The target is a CdiI C-terminal domain-containing protein from Streptomyces.

Target sequence: MPSKAVGRIRIGEFTETFLMDLSFWTVDDYRRSWDGALRKLEEAENSTSCLIASITDPAASNFISCWPMYRDGEEVYVQNSIIFLDELHERFNPQEPGRYVEARSSVDEDGNRISEWSTSTSQVRRFRASAWGR

Starting minibinder sequence: MKEFKNDKEMIQYAEKLKKEIEKSKDKKLKSKFEELFEMLRTWHRVSDTSKQMVKVMEKLVRKAKK

The two are predicted to dock like this:
């Protein structure tokens, strides 16, 4: 049984190919988490959510890889982040990844530019509608 | 952030960072670095995600030098 797979995601101009760890979550777990996060993003015009790109057992690992998503009206900004689990104020809950996302910034604490894509709520809706079956 | 011509150059750079972090006595920073390094080596492709991993590795090395 493979412990990793190549994943692909496209939401408008946000597109990524990435390594998905399957030791803790199945592909279906990732898809369900993504759909839940995108649904929450659609529920409020100014909201933050997060897509988990790769996760291993939070009790035994240092970090997760994710895409924070920041909604501002019809605009959705997407960044790439590593969240270190020992820096959180509470035990990580993978069912609510948006709780751990920092406020949107264009630069990190060292002044380096943070990579960012721009997409839209209409593209988010399209992605969710195109999701495979039930 | 360094631009890499190819996948091998990226891995070679990460190996240099690994030598720097190994000088530190901070076991937690080294553990964080090693987990990232293993993920990078498994992916072994230049991409936005792998560039982010290298950027975080650089940050860990800077923390270790303080």
């Amino acid at each position: 049984m493979p412990s990793k797979a190549v994943g692909r995601i496209r939401i408008g101009e946000f597109t990524e190919t990435f390594l998905m760890d399957l030791s803790f979550w199945t592909v279906d777990d990732y898809r369900r988490s993504w759909d839940g996060a995108l649904r929450k993003l659609e529920e409020a015009e100014n909201s933050t959510s997060c897509l988990i790109a790769s996760i291993t057992d939070p009790a035994a690992s240092n970090f997760i890889s994710c895409w924070p998503m920041y909604r501002d009206g019809e605009e959705v900004y997407v960044q790439n982040s590593i969240i270190f689990l020992d820096e959180l104020h509470e035990r990580f809950n993978p069912q609510e990844p948006g709780r751990y996302v920092e406020a949107r910034s264009s630069v990190d604490e060292d002044g380096n530019r943070i990579s960012e894509w721009s997409t839209s709520t209409s593209q988010v809706r399209r992605f969710r509608a195109s999701a495979w079956g039930r | 952030m360094k631009e890499f011509k190819n996948d091998k150059e990226m891995i070679q750079y990460a190996e240099k960072l690994k030598k720097e972090i190994e000088k530190s006595k901070d076991k937690k920073l080294k553990s964080k670095f090693e987990e990232l390094f293993e993920m990078l080596r498994t992916w072994h492709r230049v991409s936005d995600t792998s560039k982010q991993m290298v950027k975080v590795m650089e940050k860990l090395v800077r923390k270790a030098k303080k």

All structures and effects described here are computational predictions of the binding interface, not measurements.

What do Lys28→Arg and Leu36→Phe do in the binder's second helix? Lys28 touches the target's Asp86 and hydrogen-bonds to its Asn62, while Leu36 rests on target Phe63 and Ile82.

Prediction: The variant ranks far lower. Arg28 forms a salt bridge with Asp86 and Phe36 reaches target Phe84, but binder positions 28 and 31 lose their hydrogen bonds to Asn62. The larger side chains may shift the helix, though either change could be responsible.

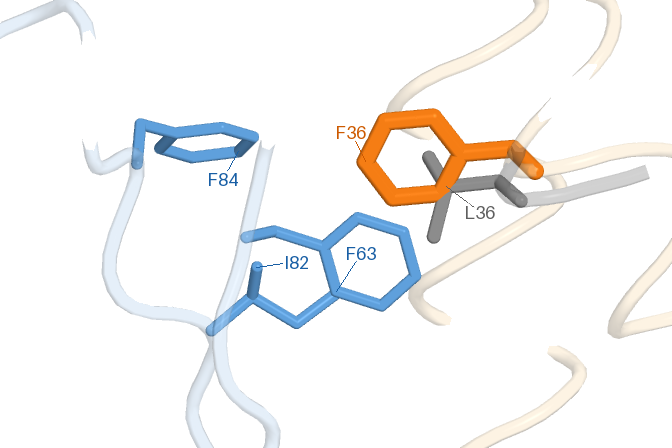
Leu36→Phe beside target Phe63, Ile82 and Phe84, with the old side chain gray, the new one orange and the target's residues blue. These views use one predicted model apiece and draw its polar contacts as dashes; the text goes by what most predictions agree on, which may be fewer bonds.

How does Lys32→Arg fare? Lys32 lies against the target's Asn62 and Phe84 and forms salt bridges with its Asp86 and Glu87.

Prediction: Computed binding goes down. Arginine keeps both salt bridges but leaves Asn62, and binder Leu60 loses Phe84. Its broader tip probably fits less well.

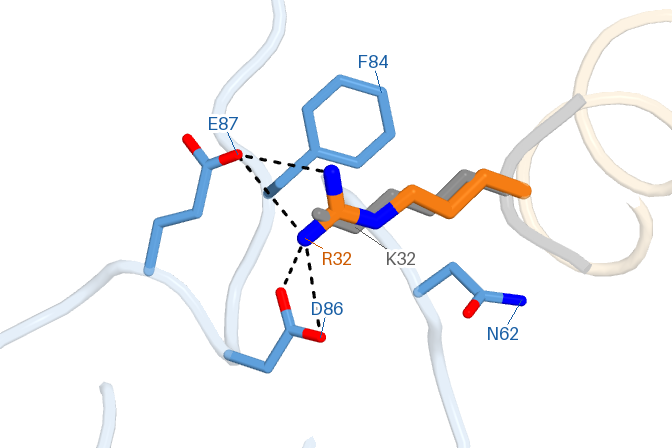
Lys32→Arg with target Asn62, Phe84, Asp86 and Glu87.

What about Gln52→Glu with Lys63→Tyr, in the third helix? Gln52 rests on the target's Asn80, and Lys63 only grazes its Glu87.

Prediction: The pair underperforms in silico. Glu52 still meets Asn80, and Tyr63 hydrogen-bonds to target Glu109, but binder Leu60 loses target Phe84. Together the changes make the binder more negative, which may suit this acidic surface poorly.

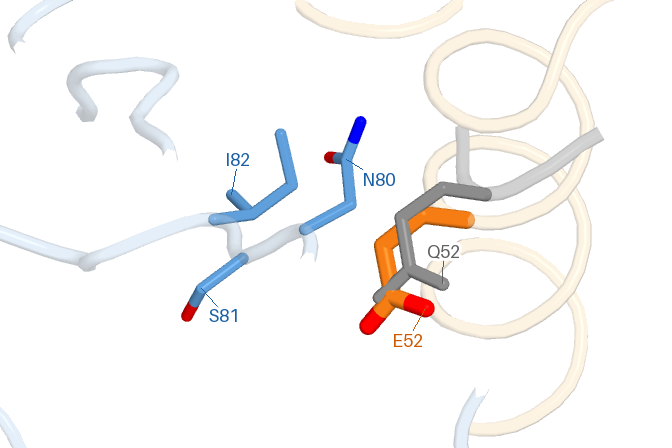
Gln52→Glu with target Asn80, Ser81 and Ile82.

What happens when Glu35→Asn accompanies Leu36→Phe? Glu35 lies along the target's Ser61, Asn62 and Phe63, hydrogen-bonding to Asn62, and Leu36 touches its Phe63 and Ile82.

Prediction: The changes are predicted to weaken binding greatly. The shorter Asn35 keeps only a hydrogen bond to Asn62. Phe36 again adds target Phe84, and binder Ser31 again loses Asn62. That repetition casts suspicion on the ring, without isolating it.

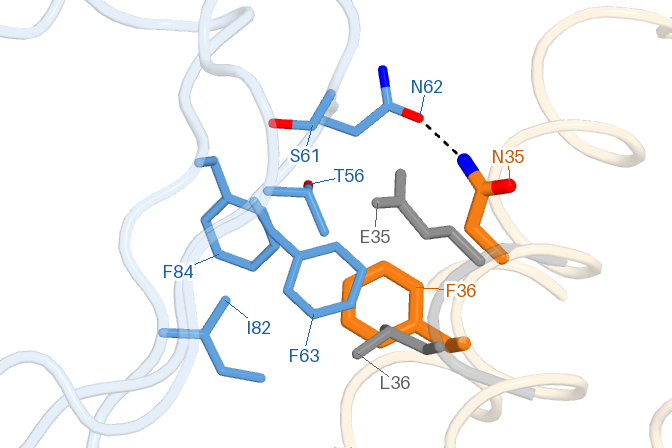
Glu35→Asn and Leu36→Phe with target Ser61, Asn62, Phe63, Ile82 and Phe84.

How does Glu35→Arg compare, replacing the glutamate that lies along target residues Ser61 to Phe63?

Prediction: It ranks lower. Arg35 touches Asn62 and Phe63 but makes no hydrogen bond and misses Ser61, so it may be too long for this loop.

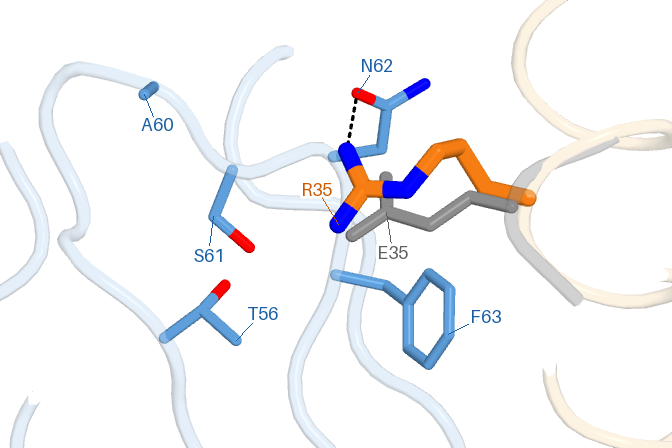
Glu35→Arg with target Ser61, Asn62 and Phe63.

What follows from Met39→Phe and Thr42→Glu? In the second helix, Met39 touches only the target's Phe63, and Thr42 rests on its Lys4 and Leu19.

Prediction: Computed binding goes up, and this variant becomes the parent sequence. Phe39 spans target Lys4, Leu19, Ser54 and Phe63, while Glu42 forms a salt bridge with Lys4. Fuller packing and paired charges could both contribute.

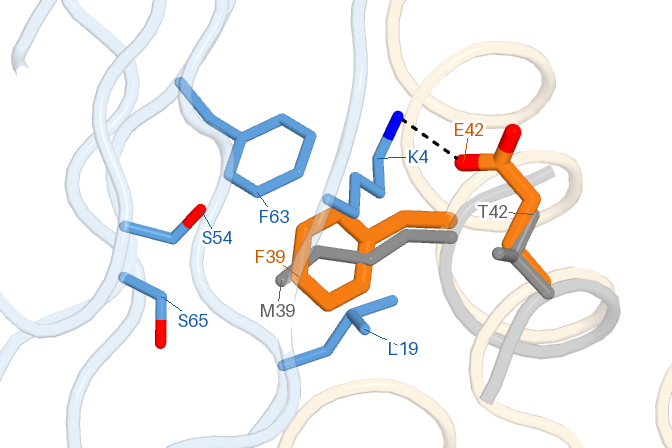
Met39→Phe and Thr42→Glu with target Lys4, Leu19, Ser54 and Phe63.

What does Thr49→Ile do in the third helix, where threonine hydrogen-bonds to the target's Glu16 and Asn80?

Prediction: The ranking is about level, and Thr49 stays. Isoleucine keeps the backbone hydrogen bond to Glu16 and packs against target Glu16, Phe18 and Trp67. Nonpolar contact apparently offsets the lost side-chain bonds.

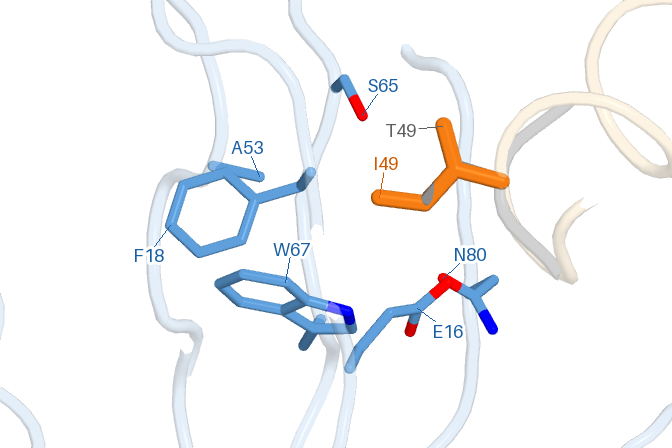
Thr49→Ile with target Glu16, Phe18, Trp67 and Asn80.

And Arg62→Tyr with Lys63→Ile, near the binder's end? Arg62 forms a salt bridge with the target's Asp110, and Lys63 brushes its Glu87.

Prediction: This variant underperforms in silico. Neither new residue holds a lasting target contact, and removing two positive charges beside acidic loops is a plausible cause.

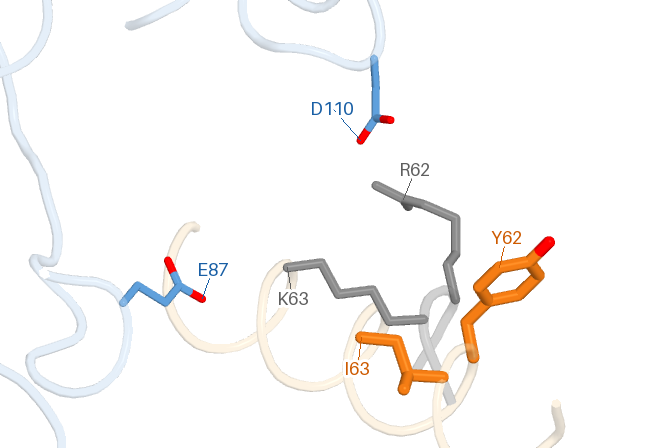
Arg62→Tyr and Lys63→Ile with target Glu87 and Asp110.

How do Glu35→Arg and Phe39→Leu fare together? Glu35 lines the target's Ser61 to Phe63, and Phe39 covers its Lys4, Leu19, Ser54 and Phe63.

Prediction: Computed binding drops sharply. Arg35 touches only Asn62, and Leu39 only Phe63. Arginine already ranks lower by itself, and leucine probably compounds the loss by covering less than the ring.

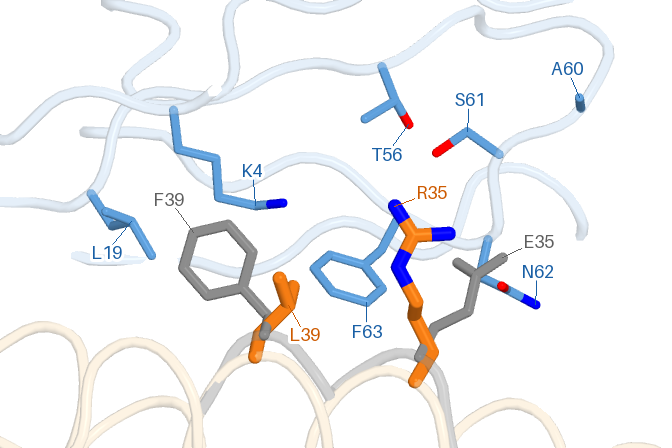
Glu35→Arg and Phe39→Leu with target Lys4, Leu19, Asn62 and Phe63.

What about Glu35→Gln, which removes the charge from the side chain hydrogen-bonded to target Asn62?

Prediction: Computed binding holds about steady, and Glu35 stays. Glutamine hydrogen-bonds to the backbone of target Ser61 instead and still touches Phe63. Length and polarity seem to matter more here than negative charge.

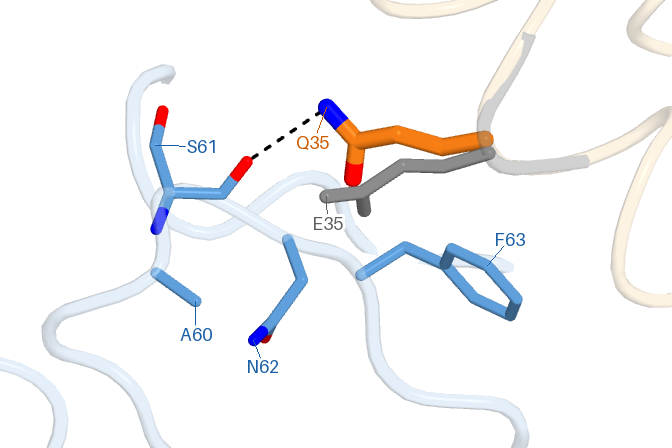
Glu35→Gln with target Ser61, Asn62 and Phe63.

What comes of Asp48→Pro and Lys55→Asn? Asp48, at the start of the third helix, hydrogen-bonds to the target's Trp117 but sits near its like-charged Glu16. Lys55 forms a salt bridge with target Asp108.

Prediction: The pair outperforms in silico and becomes the parent sequence. Pro48 packs against Glu16 and Trp117, while Asn55 only skims target Asp108 and Asn112. Proline suits a helix's first turn and removes the repulsion, which may outweigh the lost salt bridge, though neither change is tested alone.

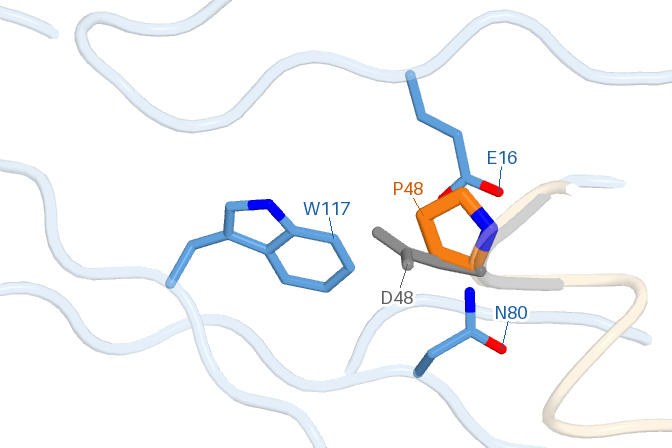
Asp48→Pro with target Glu16, Asn80 and Trp117.

What happens with Leu36→Ser and Arg62→Val? Leu36 sits on the target's Phe63 and Phe84, and Arg62 pairs with its Asp110.

Prediction: The variant ranks much lower. Ser36 hardly reaches Phe63, Val62 has no stable target contact, and binder Phe39 loses target Lys4 and Leu19. Lost nonpolar packing and the missing salt bridge may share the blame.

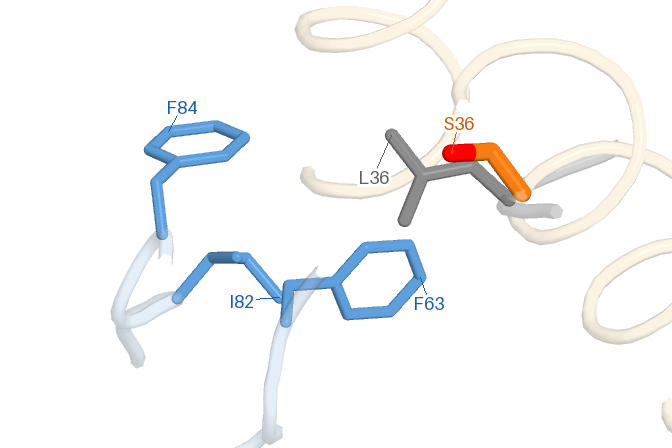
Leu36→Ser with target Phe63, Ile82 and Phe84.

How does Thr49→Gln compare, again replacing the threonine bonded to target Glu16 and Asn80?

Prediction: It is predicted to strengthen binding and joins the parent sequence. Gln49 keeps the backbone bond to Glu16, rests on target Phe18, and hydrogen-bonds to target Ser65 and the Leu19 backbone. The longer neutral side chain seems to combine packing with polar bonds that threonine cannot reach.

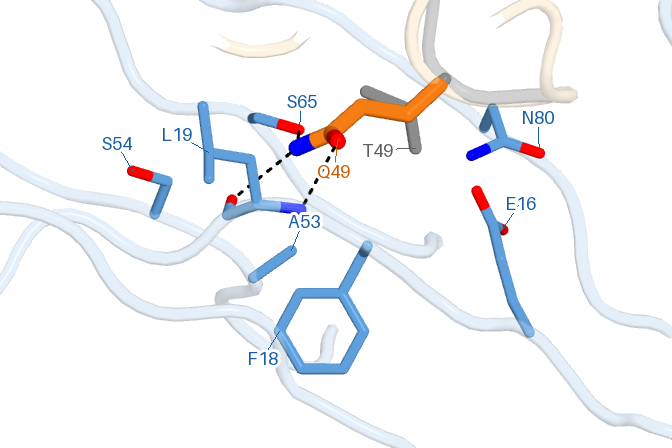
Thr49→Gln with target Glu16, Phe18, Leu19 and Ser65.

What do Arg45→Glu and Gln49→Arg do? Arg45, in a binder loop, grazes the target's Thr17, while Gln49 engages its Glu16, Phe18, Leu19 and Ser65.

Prediction: Computed binding goes down. Glu45 makes no consistent contact. Arg49 hydrogen-bonds to target Asn80 and the backbones of Cys66 and Ser81, but leaves Glu16, Phe18 and Leu19. It may overshoot the site, although Glu45 could also contribute.

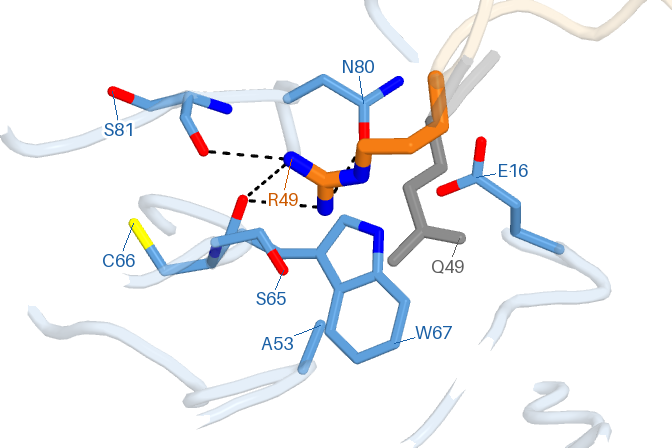
Gln49→Arg with target Glu16, Ser65, Cys66, Asn80 and Ser81.

And Leu40→Asn with Arg62→Lys? Leu40 has no regular contact with the target, while Arg62 pairs with target Asp110.

Prediction: The variant ranks about the same and is not kept. Asn40 also stays clear of the target, and Lys62 preserves the salt bridge, suggesting that either positive residue serves.

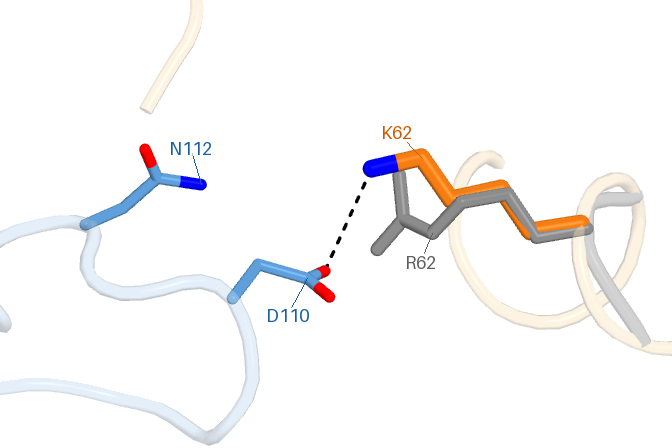
Arg62→Lys with target Asp110 and Asn112.

What does Met53→Phe do in the third helix, where methionine touches the target's Phe63 and Ile82?

Prediction: Computed binding is essentially unchanged, and Met53 stays. The ring keeps both contacts and adds target Ser65, but methionine apparently fills the space well enough.

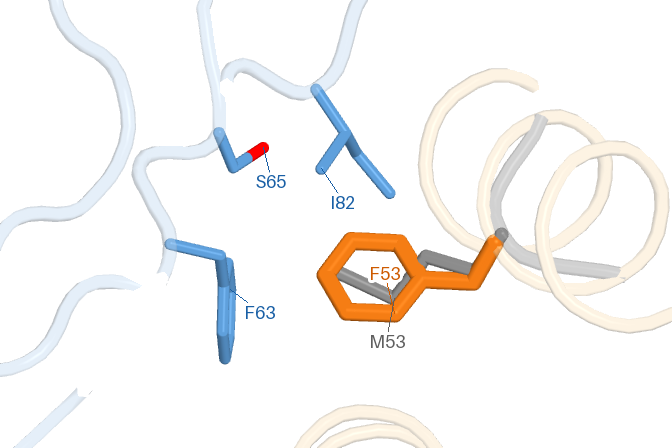
Met53→Phe with target Phe63, Ser65 and Ile82.

How does Leu36→Pro fare, replacing the leucine on target Phe63, Ile82 and Phe84?

Prediction: It performs comparably in silico, and Leu36 stays. Proline loses Ile82 but still touches both phenylalanines, which may suffice. Proline usually strains the middle of a helix, so this tolerance deserves caution.

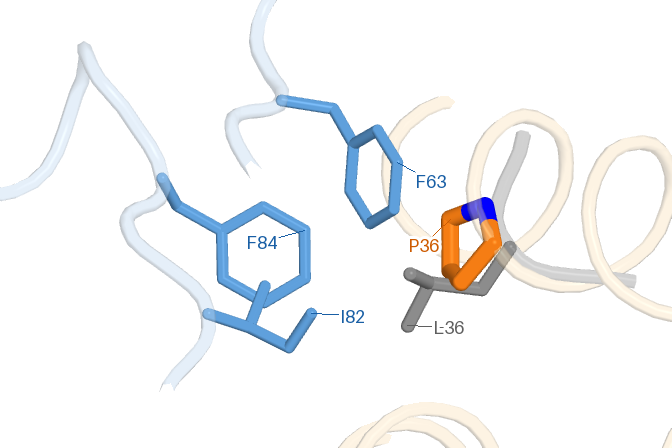
Leu36→Pro with target Phe63, Ile82 and Phe84.

What about Gln49→Glu, a swap of similar shape at the residue contacting target Glu16, Phe18, Leu19 and Ser65?

Prediction: The change is predicted to weaken binding. Glu49 keeps most contacts but loses the hydrogen bond to Ser65 and brings a negative charge near Glu16, which probably repels it.

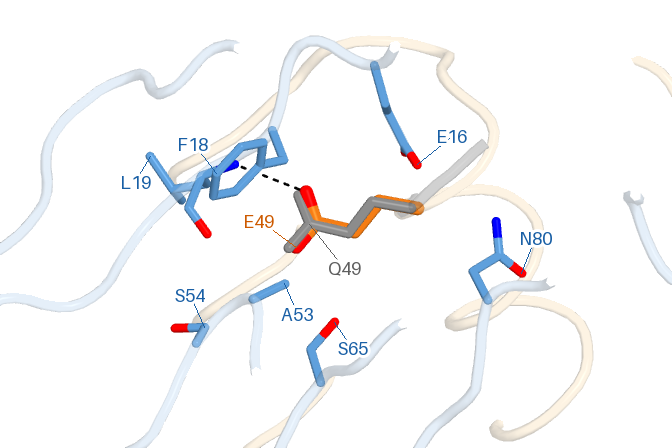
Gln49→Glu with target Glu16, Phe18, Leu19 and Ser65.

What follows from Pro48→Lys, where proline lies against the target's Glu16 and Trp117?

Prediction: The variant ranks lower. Despite its opposite charge, lysine forms no salt bridge with Glu16 or any other lasting target contact. Proline's compact packing appears more useful.

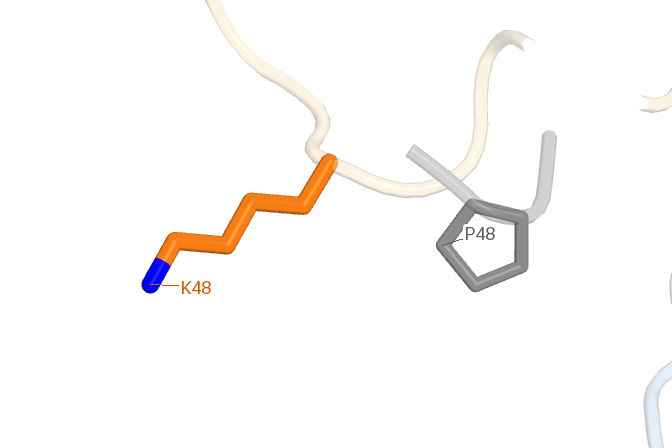
Pro48→Lys, with the old binder overlaid on the new pose and no target residue near enough to draw.

The best design carries Met39→Phe, Thr42→Glu, Asp48→Pro, Thr49→Gln and Lys55→Asn. It ranks far higher than the start, and its interface is predicted with confidence.

Final sequence: MKEFKNDKEMIQYAEKLKKEIEKSKDKKLKSKFEELFEFLREWHRVSPQSKQMVNVMEKLVRKAKK

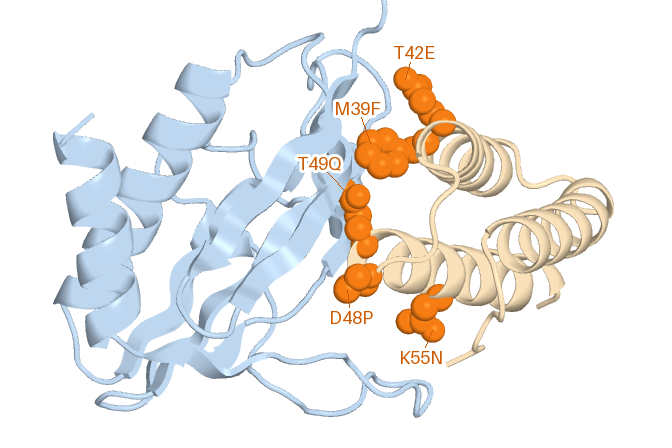
The whole final complex, with the target pale blue, the binder pale orange and the changed side chains as orange spheres.

The predictions favor a nonpolar center, with binder Leu36, Met53, Val56 and Leu60 covering the target's Phe63, Ile82 and Phe84. Beside it, an aromatic ring at binder position 39 spans target Leu19 and Phe63, and the untested Trp43 rests on target Val6 and residues 17 to 19. They also favor proline at binder position 48, neutral glutamine at 49, and glutamate or glutamine at 35.

Around the edge, the favored design matches charges: binder Glu42 meets target Lys4, while binder Lys28, Lys32, Lys59 and Arg62 meet target Asp86, Glu87, Asp108 and Asp110. The predictions argue against negative charge near target Glu16, arginine at binder position 32 or 35, and lysine at 48. Less certainly, because these changes come in pairs, they disfavor phenylalanine or serine at 36, a smaller residue at 39, and losing the positive charge at 62.